Student: How does a small helical binder hold a surface where greasy side chains lie among acidic groups and exposed backbone? Covering the first risks taking water away from the rest.

Tutor: That is the problem at this site on 2-C-methyl-D-erythritol 4-phosphate cytidylyltransferase from Bifidobacterium. Every structure and binding effect we discuss is a prediction, and none is measured.

Student: The target sequence is: MTINNQPVVCIDIDNTIADYTDALRMFIRQCGRDANDYPCPNPIAYDFSKTAGWPFTGDLKSFLWWHKRAVGDGLYYNEQPYEGAVEAIQTLHETGWRIIISTSRKDDTRGTTARWLKANNIPYDGLHFGDKTDIRFNVLIDDKPDVLETVFNTYDALILHPNHEYCKDIKGTVAFDSWSEVPFILNEEEEYV

The starting minibinder, 63 residues long, is: MKREDKERRAKFKEVLRKVLKRFRAYLEERGVSPEETREQMRELARELLRMSDKEKDELMKRF

Here is the predicted structure of the unmutated complex.
Amino acid sequence: MTINNQPVVCIDIDNTIADYTDALRMFIRQCGRDANDYPCPNPIAYDFSKTAGWPFTGDLKSFLWWHKRAVGDGLYYNEQPYEGAVEAIQTLHETGWRIIISTSRKDDTRGTTARWLKANNIPYDGLHFGDKTDIRFNVLIDDKPDVLETVFNTYDALILHPNHEYCKDIKGTVAFDSWSEVPFILNEEEEYV
Amino acid sequence: MKREDKERRAKFKEVLRKVLKRFRAYLEERGVSPEETREQMRELARELLRMSDKEKDELMKRF
């Protein structure tokens, strides 16, 4: 699967590099939804509307409306990388990995996405919008269960995911609690660990 | 790769992560400097990665 002997890692953005859930929660607070009425807990399913305690619980259309408003208000500018994520990706790039950032965001957010990556000093060799099966890679880092399952069934790739409730028990994958673990899992070079 | 081989590879990587995470926590609790901690973790990782397939399988059975 390696092209020209350089290993390729494909890395998702939302709830993988950066904390989309917290950014959405903060937007909801800014819109006046009190934490006592809407605690907005971490999601138990990838479909956020299936998690109790959010203003959109039980209503996928309501979630999409909130998502659209949040993005329109700058969610993708304001989203914060998880602790250690930027440093881990920089380490992978410096130690020989080709970095493909791949996202299910709509393509019209490409400019915003590229600016966010640059502002956070996240190196990459490619930025892909669309189906991840359109690209080739040796490693996938993603949080979306159906993507993890599809890649497991159709690729030889090693699959990592953050330890979110909705993806923590996916067979054949490697969960991580901290991004600091990731370069170690991917690299066998002694210098980094 | 066969499905079983991919599952085995992922399992070993998960076990490696867990062992090293526990070891790091142990060293940090003893007040070992970050630099010395990194060196000792490198040494343990090297040992685990160099294990035979049989030794790796025995380790994985514990998890």

How do they meet?

Tutor: The binder's first helix runs from target Phe152 past Leu158 and Val174 toward Asp177, Glu181 and Phe184. Its second helix lies near target Phe184 and the acidic stretch beyond. We compare each mutant with the reference, the best design so far.

Student: What happens with p.Ala10Ile + p.Lys21Arg + p.Arg42Glu?

Tutor: Predicted binding is reduced, with no reliable pose. In the reference's first helix, Ala10 lies against target Gly172 and Thr173, and Lys21 pairs with target Asp177. Arg42, in the second helix, touches target Glu190 and Glu191. Isoleucine might crowd the loop, or glutamate might repel those acids, but no substitution can be singled out.

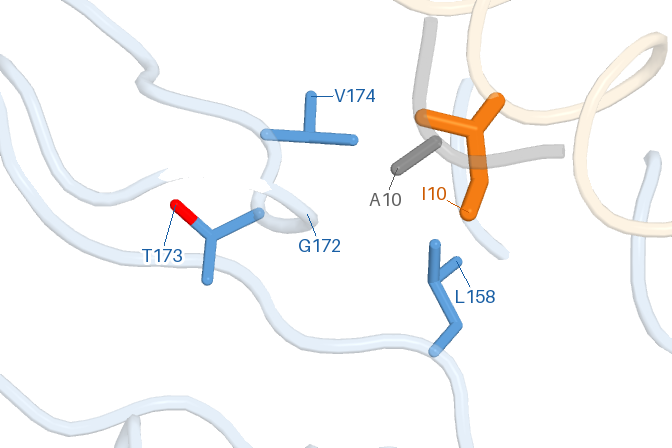
The p.Ala10Ile substitution near target Gly172 and Thr173, with the old side chain gray, the new one orange and target residues blue. These views use one predicted model apiece and draw its polar contacts as dashes; the text goes by what most predictions agree on, which may be fewer bonds.

Student: And p.Arg3Ile + p.Arg17Gln + p.Arg46Ser?

Tutor: The modelled interaction gets weaker, and the binder's placement is uncertain. In the first helix, Arg3 rests on target Phe152, while Arg17 forms salt bridges with target Asp177 and Glu181. Arg46, in the second, pairs with target Glu190. Removing so much positive charge beside an acidic surface is a plausible cause.

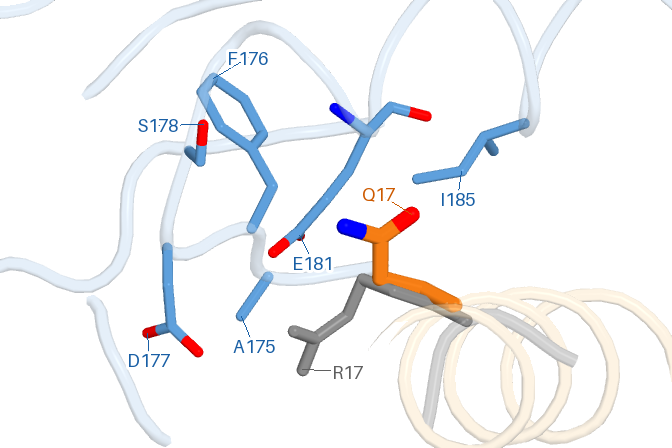
The p.Arg17Gln substitution, laid onto the reference pose, near target Ala175, Asp177 and Glu181.

Student: What about p.Arg3Val + p.Arg9Asn + p.Arg24Leu?

Tutor: Computed binding goes down, again without a trustworthy pose. All are in the first helix, where Arg3 touches target Phe152 and Arg24 has no lasting partner. Arg9 hydrogen-bonds to the backbone of target Asp156 and Ala157. Asparagine may be too short for that, though this mutant cannot isolate the effect.

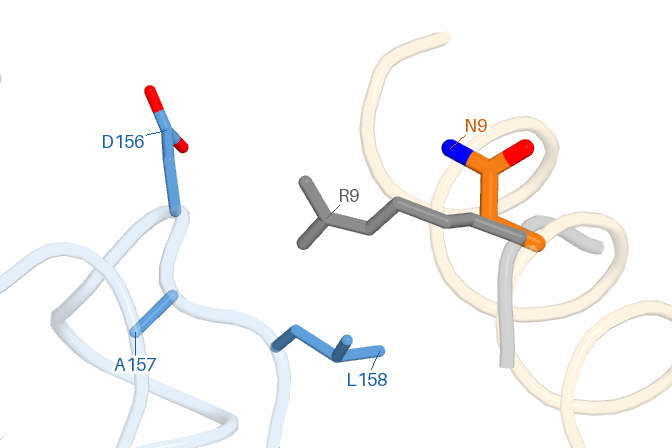
The p.Arg9Asn substitution, laid onto the reference pose, near target Asp156, Ala157 and Leu158.

Student: How does p.Leu20Met fare?

Tutor: It is computed to be unfavorable. Leu20, in the first helix, leans against target Phe184. Methionine is also hydrophobic but more flexible, so it may hold that ring less firmly. With no dependable pose for the mutant, that remains a guess.

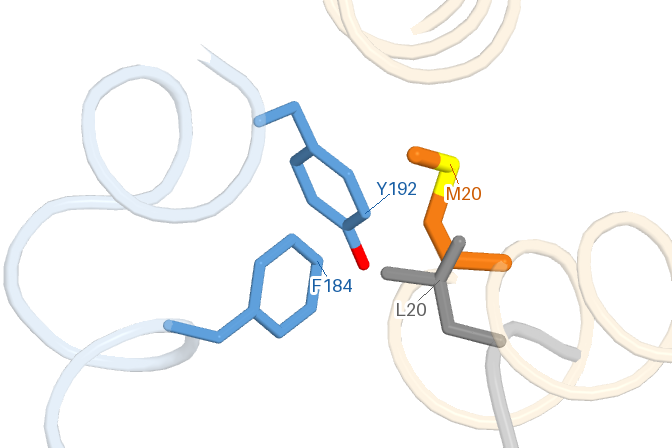
The p.Leu20Met substitution near target Phe184 and Tyr192.

Student: What does p.Lys13Tyr do?

Tutor: The modelled interface improves greatly, and this becomes the reference. Midway along the first helix, Lys13 lies across target Leu158, Val174 and Ile185, bonding to the Ile185 backbone and pairing with Glu188. Tyrosine gives up those polar links, keeps the hydrophobic partners and hydrogen-bonds to target Glu189. A broad ring probably covers this patch better than a thin, charged chain. Target Phe184 also changes partners, from binder Leu16 and Leu20 to Arg38, Met41 and Arg42.

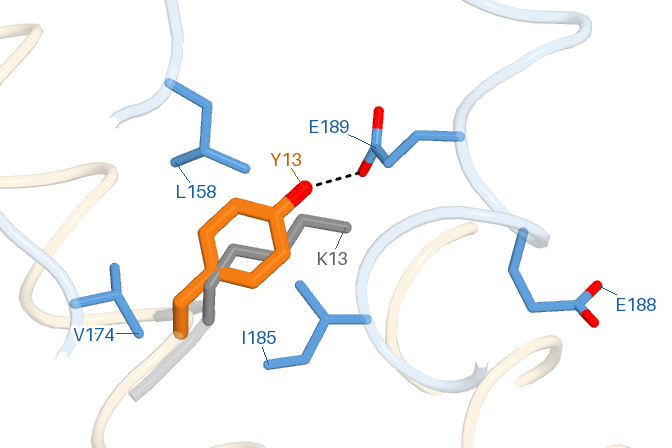
The p.Lys13Tyr substitution among target Leu158, Val174, Ile185, Glu188 and Glu189.

Student: With Tyr13 in place, what about p.Arg38Glu?

Tutor: Computed binding goes up sharply, so Glu38 is carried forward too. This second-helix position touches target Phe184 with either side chain, so its own contacts don't explain the gain. Elsewhere, binder Glu14 gains a hydrogen bond to the target Ala175 backbone, Ala45 meets Phe184, and Leu49 moves from Glu188 to Asn187. Binder Tyr13 loses its bond to Glu189, and Arg46 a salt bridge to Glu188. The binder may be settling differently.

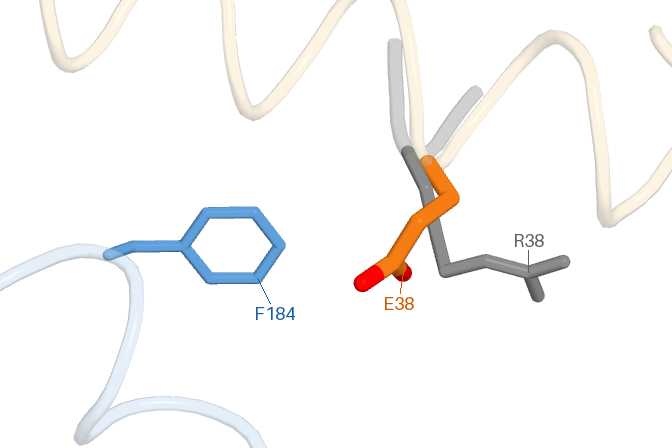
The p.Arg38Glu substitution beside target Phe184.

Student: What comes of p.Arg17Lys?

Tutor: Predicted binding is greatly reduced. Lysine keeps this first-helix position's hydrogen bond to the target Ala175 backbone and its contact with Ile185, but loses the salt bridges to Asp177 and Glu181. Binder Lys21 also lets go of Asp177, and a new pairing of binder Arg50 with target Glu190 does not compensate. Charge alone seems insufficient: arginine's wide guanidinium group can engage several acceptors at once.

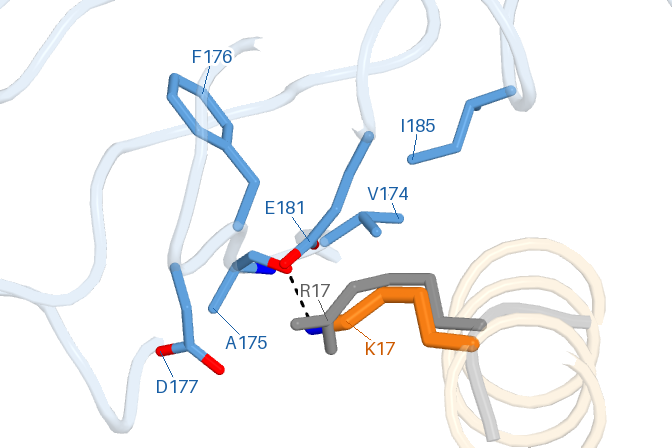
The p.Arg17Lys substitution near target Ala175, Asp177, Glu181 and Ile185.

Student: And p.Leu49Lys?

Tutor: Predicted binding is essentially unchanged, so the reference stays. Leu49, in the second helix, touches target Asn187. Lysine keeps that, adds hydrogen bonds to the backbone of target Phe184 and Ile185, and pairs with Glu190, while binder Ala45 loses Phe184. The new polar bonds may only repay the lost contact and the cost of displacing water.

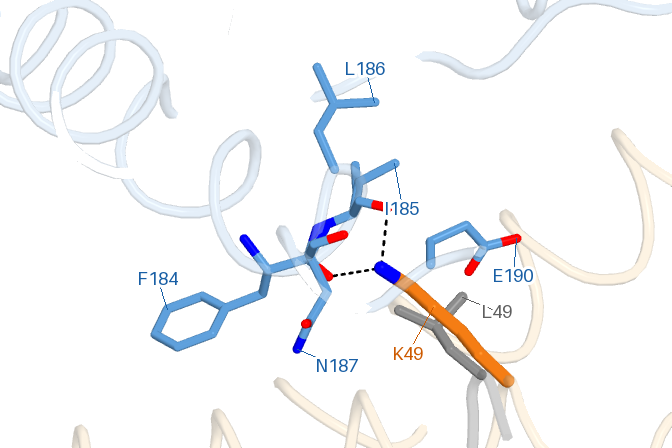
The p.Leu49Lys substitution near target Phe184, Ile185, Asn187 and Glu190.

Student: What about p.Leu16Phe + p.Arg42Met + p.Leu49Lys?

Tutor: The modelled interaction gets stronger, making this the reference. In the first helix, Leu16 has no steady partner by now, whereas Phe16 reaches target Phe184 and Ile185. In the second, Met42 keeps arginine's contact with target Phe184 and adds Asn187, while Lys49 touches Asn187 and bonds to the Ile185 backbone. Lys49 alone makes little difference, so fuller hydrophobic cover around Phe184 is a reasonable explanation, but the credit belongs to the combination.

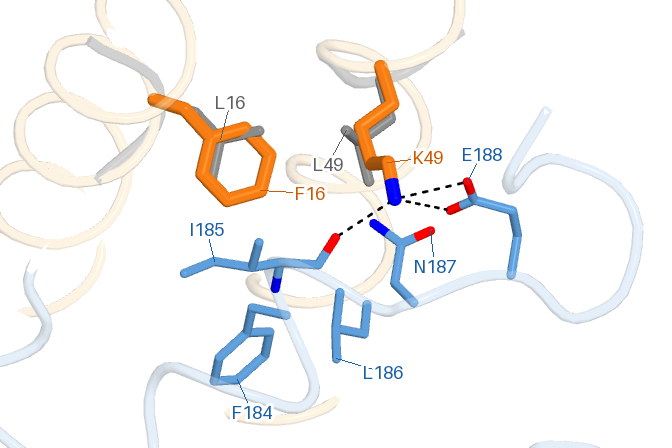
The p.Leu49Lys and p.Leu16Phe substitutions near target Phe184, Ile185 and Asn187.

Student: How does p.Arg3Ile do by itself?

Tutor: Computed binding stays about level, and Arg3 is retained. At the start of the first helix, arginine touches target Phe152 and hydrogen-bonds to Asn153. Isoleucine keeps only the Phe152 contact, suggesting that the hydrogen bond adds little.

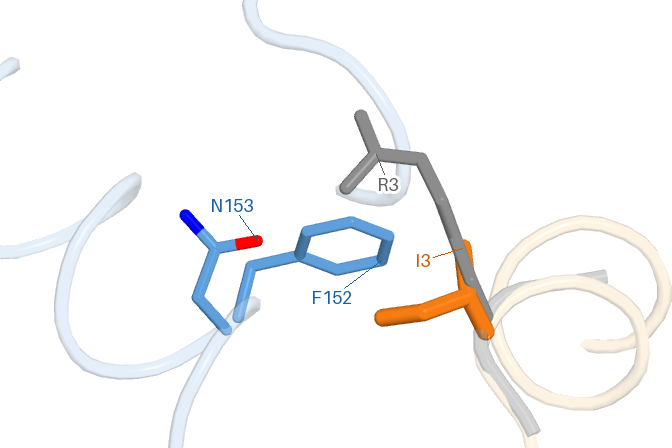
The p.Arg3Ile substitution beside target Phe152 and Asn153.

Student: What is the result of p.Arg9Lys?

Tutor: The modelled interface deteriorates. Arg9 reaches from the first helix over target Leu158 to bond with the backbone of Asp156 and Ala157. Lysine loses all of that and touches target Tyr192 instead, and binder Glu7 loses its salt bridge to target Lys171. The loop's carbonyls probably suit arginine's spread of hydrogen-bond donors.

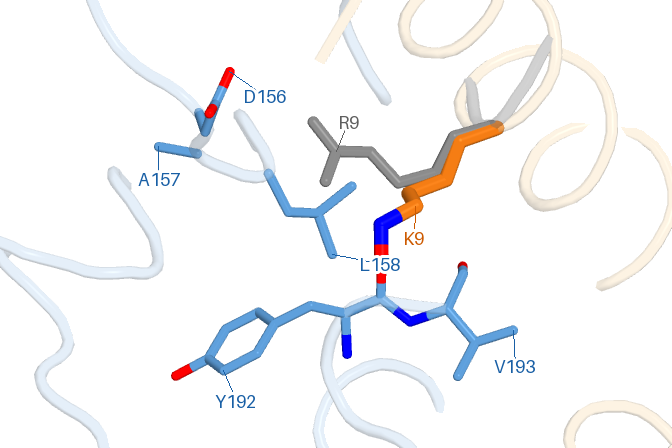
The p.Arg9Lys substitution with target Asp156, Ala157, Leu158 and Tyr192.

Student: And p.Phe23Leu?

Tutor: Predicted binding is much the same, so we keep the reference. Neither side chain at this first-helix position makes a lasting target contact. The salt bridge from binder Glu7 to target Lys171 disappears here too, which suggests that its loss is not the main trouble with Lys9.

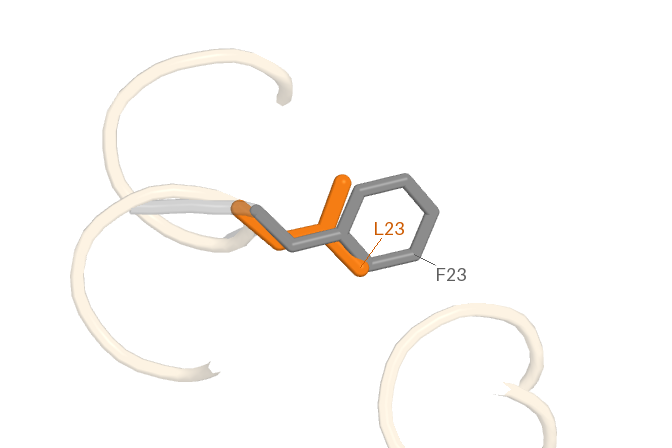
The p.Phe23Leu substitution, with no target residue close enough to be drawn.

Student: What happens with p.Arg9Val?

Tutor: It is computed to be strongly unfavorable. Valine cannot make arginine's hydrogen bonds to the target backbone and only grazes Leu158. Binder Met1 loses its contact with target Asp156, and Lys49 trades Asn187 for a backbone bond to Phe184. Short and branched at its beta carbon, valine probably leaves a gap and also suits a helix poorly.

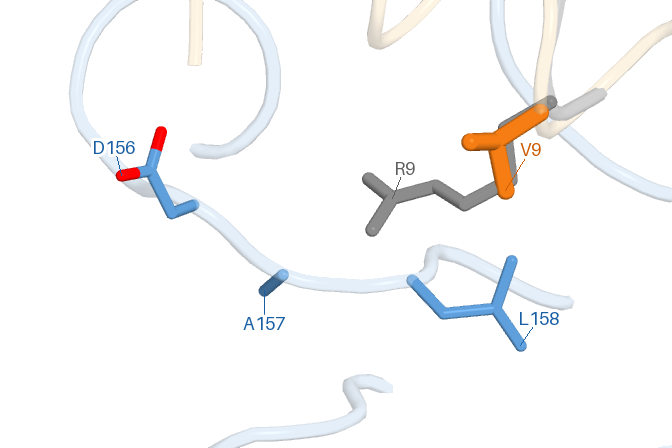
The p.Arg9Val substitution near target Asp156, Ala157 and Leu158.

Student: And p.Arg9Gln?

Tutor: Computed binding goes down, though less steeply than with valine. Glutamine keeps the contact with target Leu158 but makes no bonds to the Asp156 and Ala157 backbone, and binder Met1 again loses its contact with Asp156. Lysine, valine and glutamine all miss those backbone bonds, pointing to a need for arginine's reach and geometry.

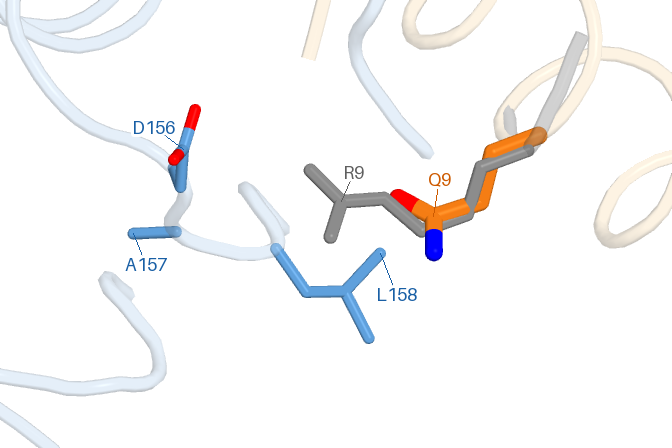
The p.Arg9Gln substitution near target Asp156, Ala157 and Leu158.

Student: What does p.Arg24Ala do?

Tutor: The modelled interaction is about as strong as before, and the reference stands. Arg24, late in the first helix, only brushes target Phe184, so there seems little to lose when alanine falls out of reach. Binder Lys21 gains a salt bridge to target Glu181 without a clear net benefit.

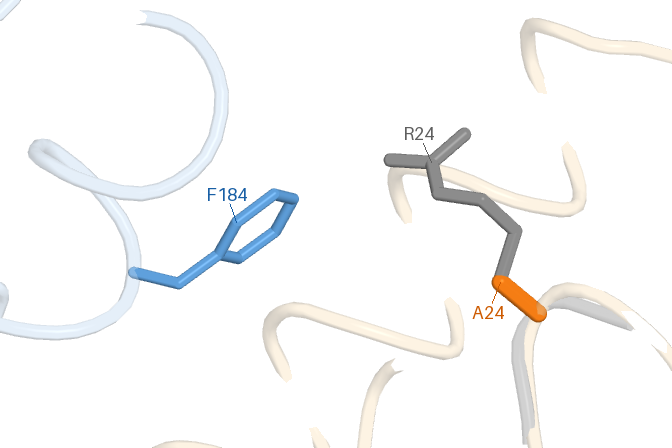
The p.Arg24Ala substitution near target Phe184.

Student: How about p.Tyr13Met?

Tutor: Predicted binding is reduced. Methionine still touches target Val174 and Ile185 but loses Leu158. Binder Ala45 also loses target Phe184, while Lys21 gains a salt bridge to Glu181. Since tyrosine is favored over both lysine and methionine, its broad, rigid ring probably matters beyond simple greasiness.

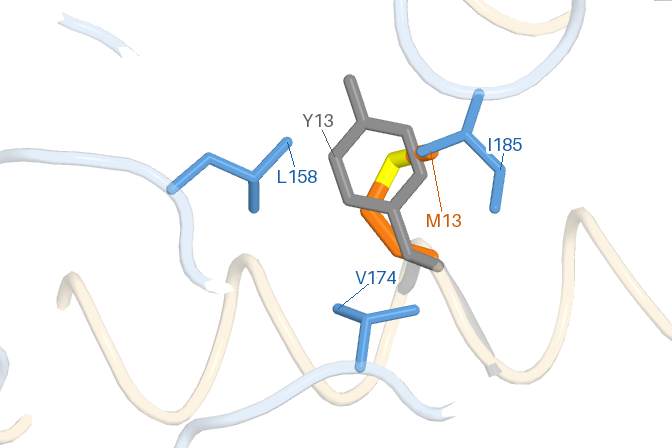
The p.Tyr13Met substitution among target Leu158, Val174 and Ile185.

Student: Which design comes out best overall?

Tutor: The one carrying p.Lys13Tyr + p.Leu16Phe + p.Arg38Glu + p.Arg42Met + p.Leu49Lys. Its predicted binding is greatly improved over the start, and its interface is modelled with confidence.

Its sequence is: MKREDKERRAKFYEVFRKVLKRFRAYLEERGVSPEETEEQMMELARELKRMSDKEKDELMKRF

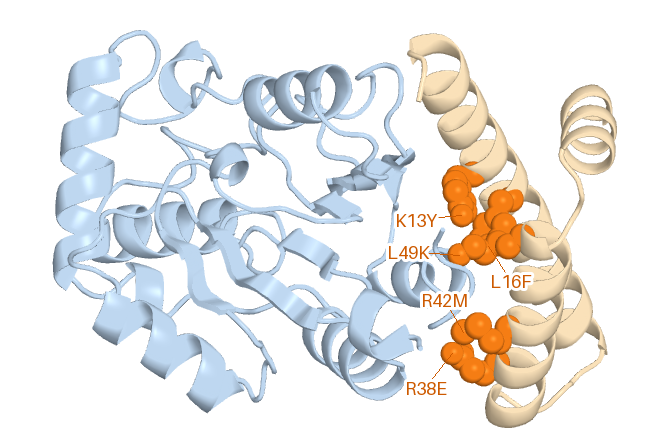
The whole final complex, with the target pale blue, the binder pale orange and side chains that differ from the start as orange spheres.

Student: So what does this target want from a binder?

Tutor: The predictions favor a hydrophobic center flanked by well-placed arginines. Binder position 13 suits an aromatic ring spanning target Leu158, Val174 and Ile185. Target Phe184 is covered by binder Phe16, Leu20, Met41, Met42 and Ala45, though their separate contributions are unresolved. On one flank, binder Arg9 bonds to the backbone of target Asp156 and Ala157. On the other, Arg17 engages target Ala175, Asp177 and Glu181. Glutamate is favored over arginine at binder position 38, although it has no steady target contact in the final model.

Binder positions 3, 23, 24 and 49 tolerate the single substitutions tried. The predictions argue against replacing Arg9 or Arg17, even with lysine, and against methionine at 13 or, less certainly, at 20. They also caution against adding a salt bridge and assuming that it will help.